# Tuning a minibinder against a MarR-type helix-turn-helix protein

The starting design was a helical, 88-residue minibinder modelled against an HTH marR-type domain-containing protein from Microbacteriaceae, whose sequence here may be a single domain.

Target sequence: MTSQPTDILESLLTSTHRLTRIAAQETGRTTSPAVWRTLSILTTDGSLRVGDLAKASRVSQPTMTKLLRGLVDDELVYRIADDDDSRAWLIAISDKGTRALVEWRSQLADALGSLFADLDEAEWAVLDHAAQLLATRVSTEAVPA

Starting binder: SYYRDYFSSARDLVYFIRYDFEDYDAIAKLLLEFNGLEEDADNWDAALDILFDGDALVSLLESNPDLADYLVDAMADELGDEFYSYFQ

Structure prediction before any mutation:
Amino acid sequence: MTSQPTDILESLLTSTHRLTRIAAQETGRTTSPAVWRTLSILTTDGSLRVGDLAKASRVSQPTMTKLLRGLVDDELVYRIADDDDSRAWLIAISDKGTRALVEWRSQLADALGSLFADLDEAEWAVLDHAAQLLATRVSTEAVPA
Amino acid sequence: SYYRDYFSSARDLVYFIRYDFEDYDAIAKLLLEFNGLEEDADNWDAALDILFDGDALVSLLESNPDLADYLVDAMADELGDEFYSYFQ
Repeated sequence: MTSQPTDILESLLTSTHRLTRIAAQETGRTTSPAVWRTLSILTTDGSLRVGDLAKASRVSQPTMTKLLRGLVDDELVYRIADDDDSRAWLIAISDKGTRALVEWRSQLADALGSLFADLDEAEWAVLDHAAQLLATRVSTEAVPA
Repeated sequence: SYYRDYFSSARDLVYFIRYDFEDYDAIAKLLLEFNGLEEDADNWDAALDILFDGDALVSLLESNPDLADYLVDAMADELGDEFYSYFQ
């Protein structure tokens, strides 16, 4: 058996991307994934100006402004005055926003349970090992292979 | 309707838009184009309300299969072969 490493990585990328949509469909949640991506960026990068957040989220600033209005109303994020420029705002994730992101990720994982219900212990051990390998690659401190 | 060749329902189409296509500004533009509306601030804000309101986009596409067809055609043009790979 001689799968090439690039073929394996392509399969992982496409499979995990599609699993996220499938999980979301199983939850029945109608919240846009842009919400969760925005909260995730704020967790990783800290507080950001709206323009920088829009760039990181790959949306226009009008789209980010609309999204943030809802997130502020739901108390998932809040505005901080930028000490370096009194006419600028930084956006920060709240404690409620952090808990919402964690809960969403848990709901996605729970939703996938039935899809994987037929796996045995050995198959779960393979997935567990793969998940551990992936986690070491995506950490904020790079770990040499 | 043409979108039903690819999606079982408007809801399934909305999940694809949000999780696989993921270009919300492109979809907002297409909503305005289909209705012959200018991209002024009020029209843009209204399109984004539909896009980010939970079931509003689902309801809109359920009531307007020609719009759903328009969105599918535009996404297929943008993604090319990648679009069709989702249905194999």

Binder helix 2 laid Y15 and Y19 across target R21 and A24, with binder D20 forming a salt bridge to that arginine. From helix 3, binder Y24 hydrogen-bonded to target S32, and binder D25 to target S60 and T63. Helix 4 rested L48 and F52 against the target helix around T63, while binder D45 and D49 paired with target K66.

Nothing was measured in the lab: every structure and outcome here is a computational prediction. Each variant was compared with its parent sequence, the best design up to that point. Residues belong to the binder unless marked as the target's.

## 1. L31I

L31, in helix 3, had no steady contact with the target. Of the parent sequence and the L31I variant, neither was predicted to be the better binder, so the parent stayed. Isoleucine made no steady contact either, which probably explains why this conservative swap mattered little.

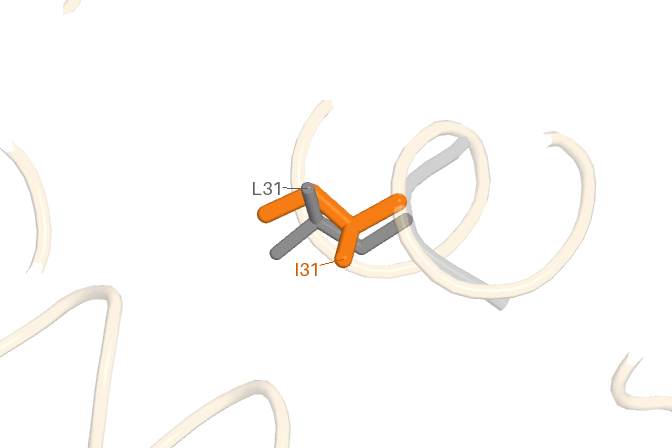
L31I, with the old side chain gray and the new one orange; target residues, blue in close-ups, are too distant to be drawn here. In every panel, a dashed line is a polar contact in that particular model; only those that persist from model to model count as bonds in the text.

## 2. R18Q

Binder R18, in helix 2, hydrogen-bonded to the backbone of target T30 and leaned on target P33. In our computational screen, R18Q was predicted to strengthen binding, and it was carried forward. Glutamine kept both interactions, while D55 gained hydrogen bonds to target T30. A shorter, uncharged side chain may have let this target loop settle against the binder.

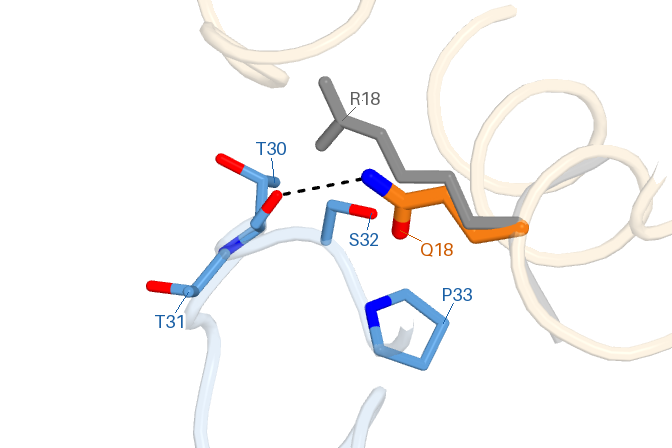
R18Q beside target T30, T31, S32 and P33.

## 3. Y19S, Y24L, D45W, F52L

Y19 covered target T20, R21, A24 and P33, and Y24 met target S32 and A34. D45 paired with target K66 and R69, while F52 lay against target T63, K66 and L67. On this prediction, the mutations would make binding far weaker, and they were dropped. S19 lost most of the tyrosine's packing, L24 lost the hydrogen bond, W45 lost the salt bridges, and L52 reached only target L67. Any of these losses could have contributed.

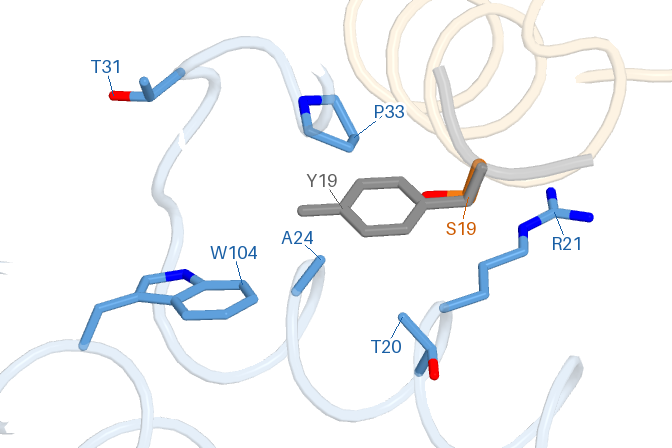
Y19S among target T20, R21, A24 and P33.

## 4. Q18I, Y19Q, Y24L, G54H

Q18 and Y19 both touched target P33, Y24 bonded to target S32, and G54 in helix 5 grazed target T30. Between parent and variant, the parent was by far the better predicted binder and was kept. H54 bonded to the target T30 backbone, but I18 and L24 lost their predecessors' hydrogen bonds, and neither Q19 nor Y15 lay against target R21. Loosening of helix 2 is a plausible cause.

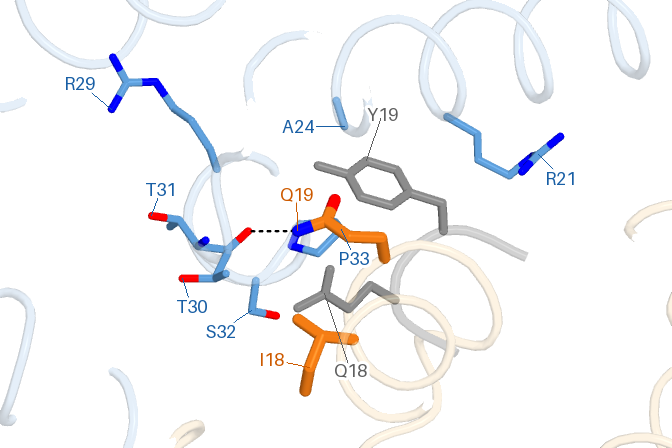
Y19Q and Q18I near target R21, A24, T30 and P33.

## 5. D20G, E22W, D25N, D45I

D20 paired with target R21, the loop residue E22 with target R37 and R58, and D45 with target K66 and R69. D25 bonded to target S60 and T63. Our screen predicted that this set would greatly weaken binding, and it was discarded. The variant could not be placed reliably, so its contacts are unknown. Removing so much negative charge opposite a basic surface probably hurt.

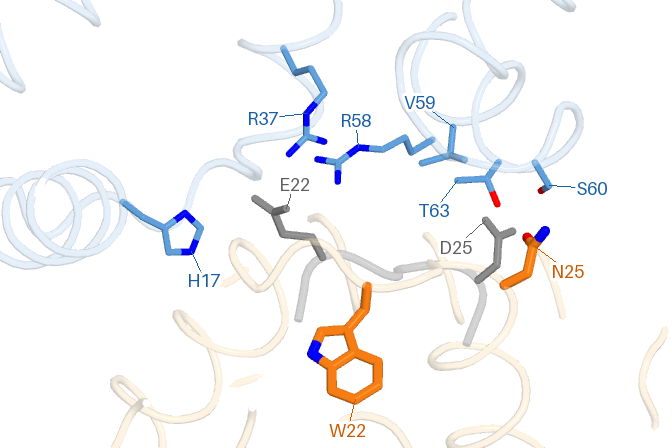
D25N and E22W, laid onto the parent's pose, near target R37, R58, S60 and T63.

## 6. Y15W, Q18F, Y24Q, D45E

Y15 spanned target R21, A24, Q25 and R29. Q18 bonded to target T30, Y24 to target S32, and D45 paired with target K66 and R69. As modelled, these changes would make binding weaker, so the parent stood. The new rings touched target T30, but the backbone hydrogen bonds made by Y15 and Q18 were gone, and E45 kept a salt bridge only to target R69. Added bulk apparently did not make up for those polar contacts.

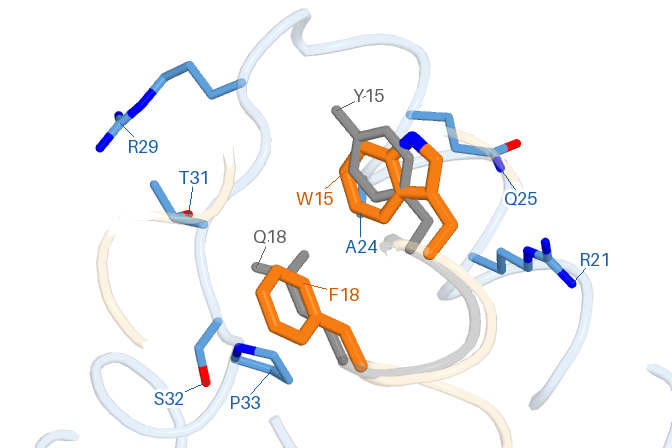
Y15W and Q18F with target A24, Q25, R29 and P33.

## 7. A41E

A41, in helix 4, made no lasting target contact. Neither the parent sequence nor A41E emerged as the better predicted binder, and alanine was retained. The glutamate found no partner, suggesting that extra negative charge does little unless it reaches a basic residue.

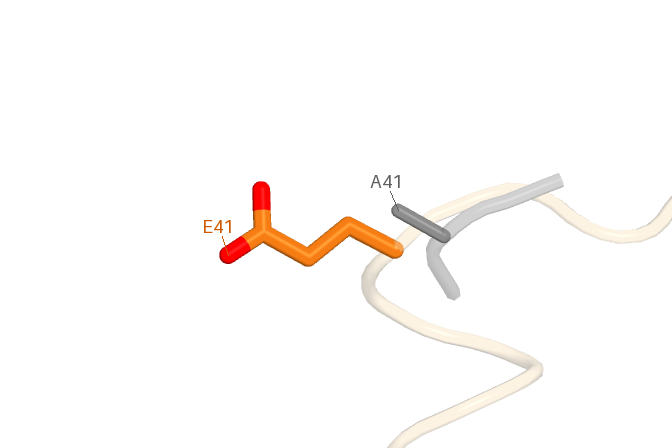
A41E, with no target residue near enough to draw.

## 8. D12S, Y15M, Q18L, G54L

D12 in helix 2 hydrogen-bonded to target Q25, while Y15 and Q18 bonded to the backbone of target R29 and T30, respectively. G54 brushed target T30. In the screen, the combination was predicted to weaken binding and was not kept. All those hydrogen bonds disappeared, as did those from D55 to target T30. The new hydrophobic side chains touched the target, but probably served its exposed backbone poorly.

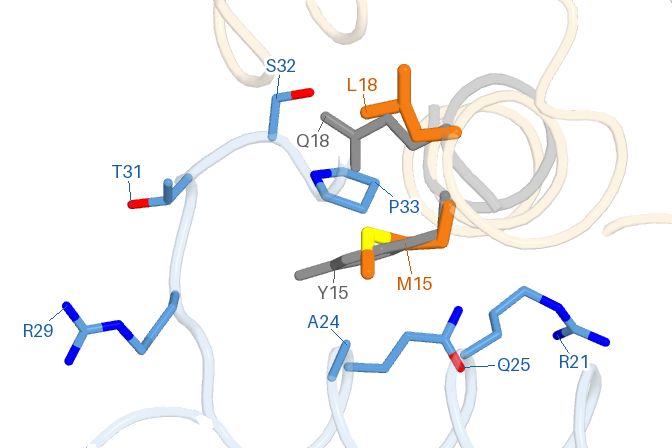
Y15M and Q18L facing target A24, Q25, R29 and P33.

## 9. Y15N, Q18Y, D25Q, Y86M

Y15 and Q18 held the target loop at R29 and T30, D25 bonded to target S60 and T63, and Y86 in helix 7 skimmed target H17 and R21. By this prediction, binding would become much weaker, and the parent remained. N15 hardly reached the target, Q25 lost the bond to the target S60 backbone, and D55 let go of target T30. Broader packing by Y18 evidently could not compensate.

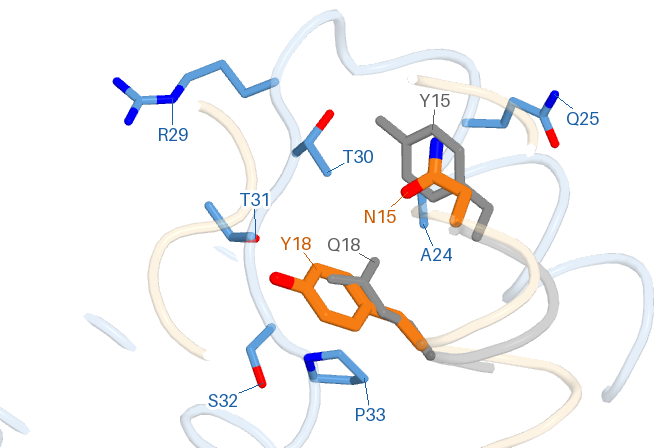
Y15N and Q18Y beside target Q25, R29, T30 and P33.

## 10. Y15R

The Y15 ring lay across target R21, A24, Q25 and R29. Of the two sequences, the parent was predicted to bind far better, so Y15R was rejected. Arginine bonded to the backbone of target A24 and R29 but packed only against target Q25, and D20 lost its bond to target H17. Hydrogen bonding alone seems insufficient here, and a positive charge may sit badly among the target's arginines.

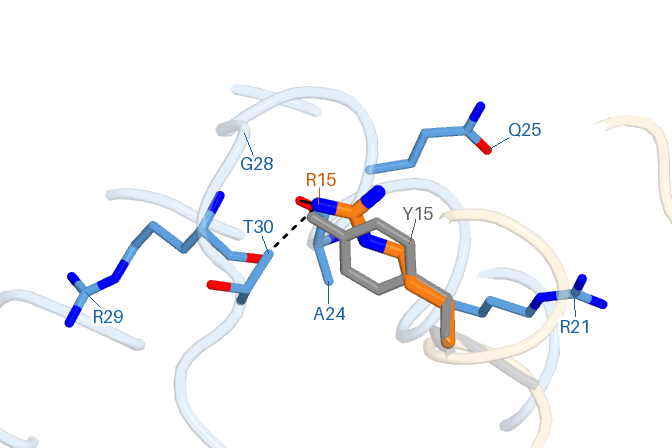
Y15R among target R21, A24, Q25 and R29.

## 11. D23V, L31I, D49S, Y86V

The loop residue D23 and helix residue L31 had no steady target partners, D49 paired with target K66, and Y86 made only glancing contact. The screen predicted weakened binding, and the set was left behind. S49 reduced the salt bridge to a hydrogen bond, while the other positions stayed peripheral. The lost charge pair is a plausible cause, though it was not tested alone.

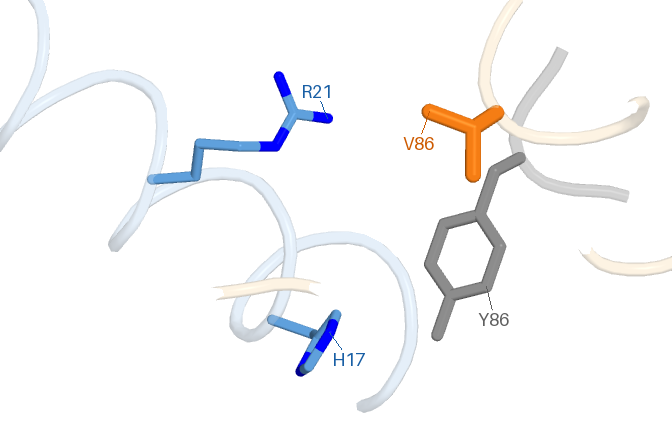
Y86V near target H17 and R21.

## 12. Q18Y, G54E, S63A, Y86F

Q18 engaged target T30 and P33, G54 and Y86 touched the target lightly, and S63 in helix 5 had no steady contact. On this calculation, the mutations would make binding far weaker, and none was adopted. Y18 lost the bond to target T30, Y15 its bond to target R29, and Y24 its bond to target S32. This suggests a disturbed fit along the whole target loop.

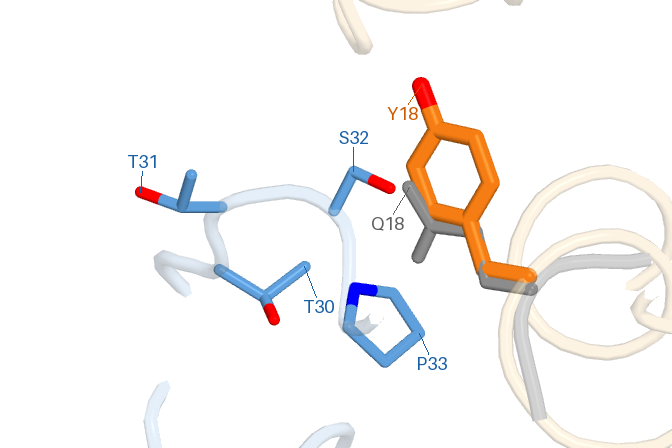
Q18Y alongside target T30, T31, S32 and P33.

## 13. Q18N, E22D, K29D, V58A

Q18 contacted target T30 and P33, and E22 paired with target R37 and R58. K29 in helix 3 and V58 in helix 5 had no steady target contacts. Of parent and variant, the better predicted binder was the variant, which became the new parent sequence.

N18 retained only the contact with target P33, and D22 only the salt bridge to target R37. Elsewhere, R11 bonded to the target G28 backbone and Y15 reached target T30. A closer fit to the loop or the added negative charge may have helped, but these mixed contact changes do not clearly explain the gain.

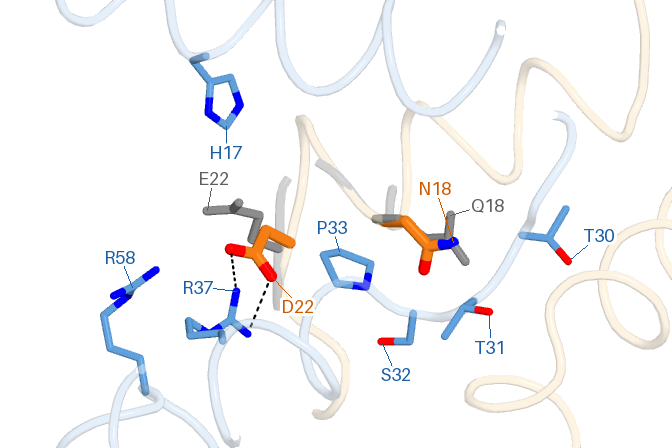
Q18N and E22D with target T30, P33, R37 and R58.

## 14. F16A, D22Q, D49G, D55L

F16 in helix 2 grazed target R21, D22 paired with target R37, D49 with target K66, and D55 in helix 5 bonded to target T30. In our screen, these mutations were predicted to weaken binding sharply and were dropped. The salt bridges vanished, and L55 held target T30 only through its own backbone. The loss of acidic partners was again a likely factor.

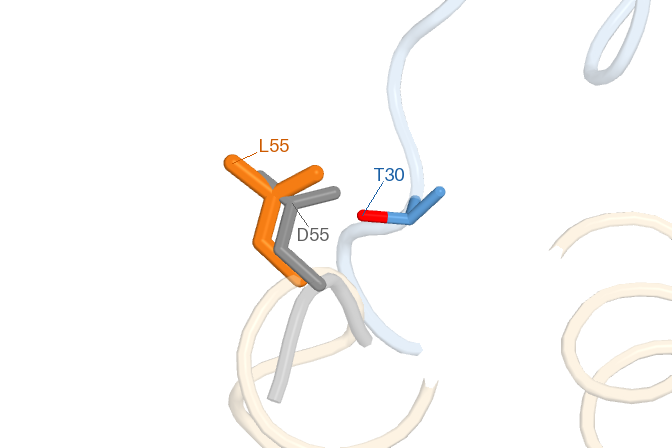
D55L next to target T30.

## 15. Y15N

Y15 now covered target R21, A24, Q25, R29 and T30, and still bonded to the target R29 backbone. On this prediction, Y15N would make binding far weaker, so tyrosine stayed. Asparagine merely brushed target Q25. Together with Y15R, this single mutation suggests that the site depends on the broad packing of the tyrosine ring.

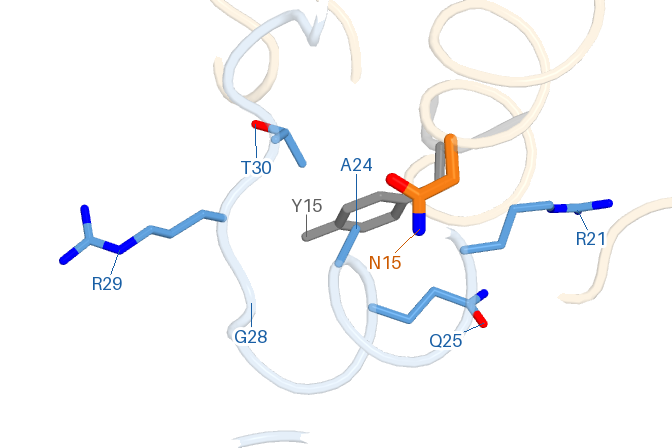
Y15N opposite target R21, A24, Q25, R29 and T30.

## 16. Y19Q, Y24F, D25M, D55E

Y19 sat among target T20, R21, A24 and P33. Y24 bonded to target S32, D25 to target S60 and T63, and D55 to target T30. The parent was the better predicted binder by a wide margin and was retained. No dependable arrangement of the complex emerged for the variant. Losing the ring at 19 and the hydrogen-bonding groups at 24 and 25 may have removed too many anchors.

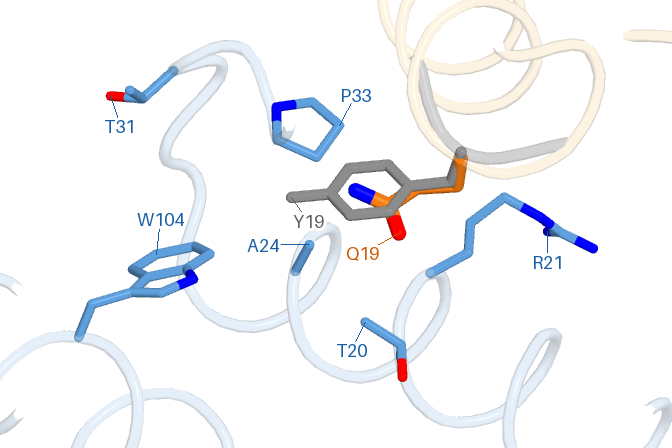
Y19Q, laid onto the parent's pose, near target T20, R21, A24 and P33.

## 17. Y15N, F52H, G54S, D55H

Y15 bridged the target surface from R21 to T30, and F52 lay against target S32, T63 and L67. G54 skimmed target T30, to which D55 was bonded. Our screen predicted greatly weakened binding, and the parent was kept. The variant's placement was too uncertain to assign contacts. Y15N had been very damaging alone and could account for the result, leaving the other mutations' effects unresolved.

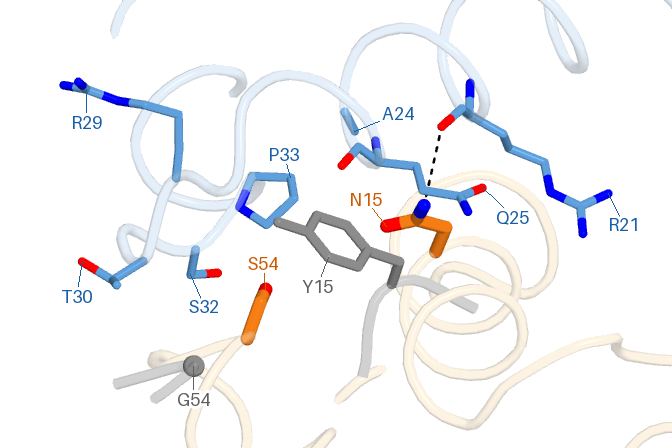
Y15N and G54S near target A24, Q25, R29 and T30.

## The final design and what the predictions favored

The best design was variant 13, which carried R18N (by way of R18Q), E22D, K29D and V58A. Its interface was modelled confidently, and it was predicted to bind far better than the start.

Final binder: SYYRDYFSSARDLVYFINYDFDDYDAIADLLLEFNGLEEDADNWDAALDILFDGDALASLLESNPDLADYLVDAMADELGDEFYSYFQ

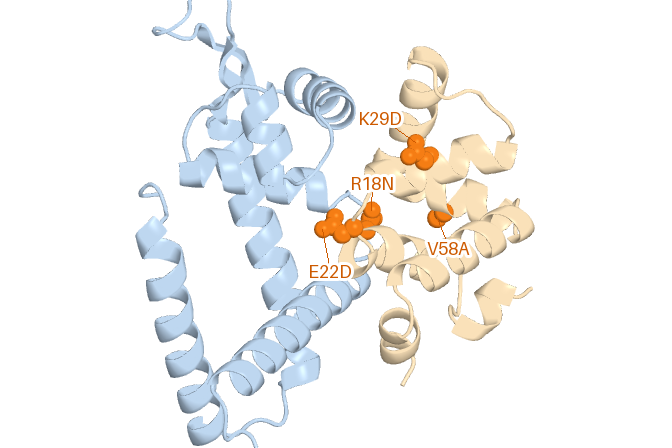
The final complex, with the target pale blue, the binder pale orange and side chains that differ from the start as orange spheres.

The predictions favored an aromatic core flanked by acids. The clearest case was Y15, which combined broad packing with a hydrogen bond to the target R29 backbone. Y19, Y24 and F52 supplied further aromatic packing, though they were only changed alongside other residues, and neighbouring L48 was never varied. At position 18, the favored designs had a neutral amide, glutamine or asparagine.

Around that core, the favored design placed D20 against target R21, D22 against target R37, D45 against target K66 and R69, and D49 against target K66. Hydrogen bonds joined D12 to target Q25, D25 to target S60 and T63, and D55 to target T30.

The predictions argued against replacing Y15, and against combinations that stripped interface acids or put hydrophobic or aromatic residues at 18. Every set that replaced G54 also fared worse, although that change was never isolated. Single mutations away from the interface, at 31 and 41, brought no predicted gain.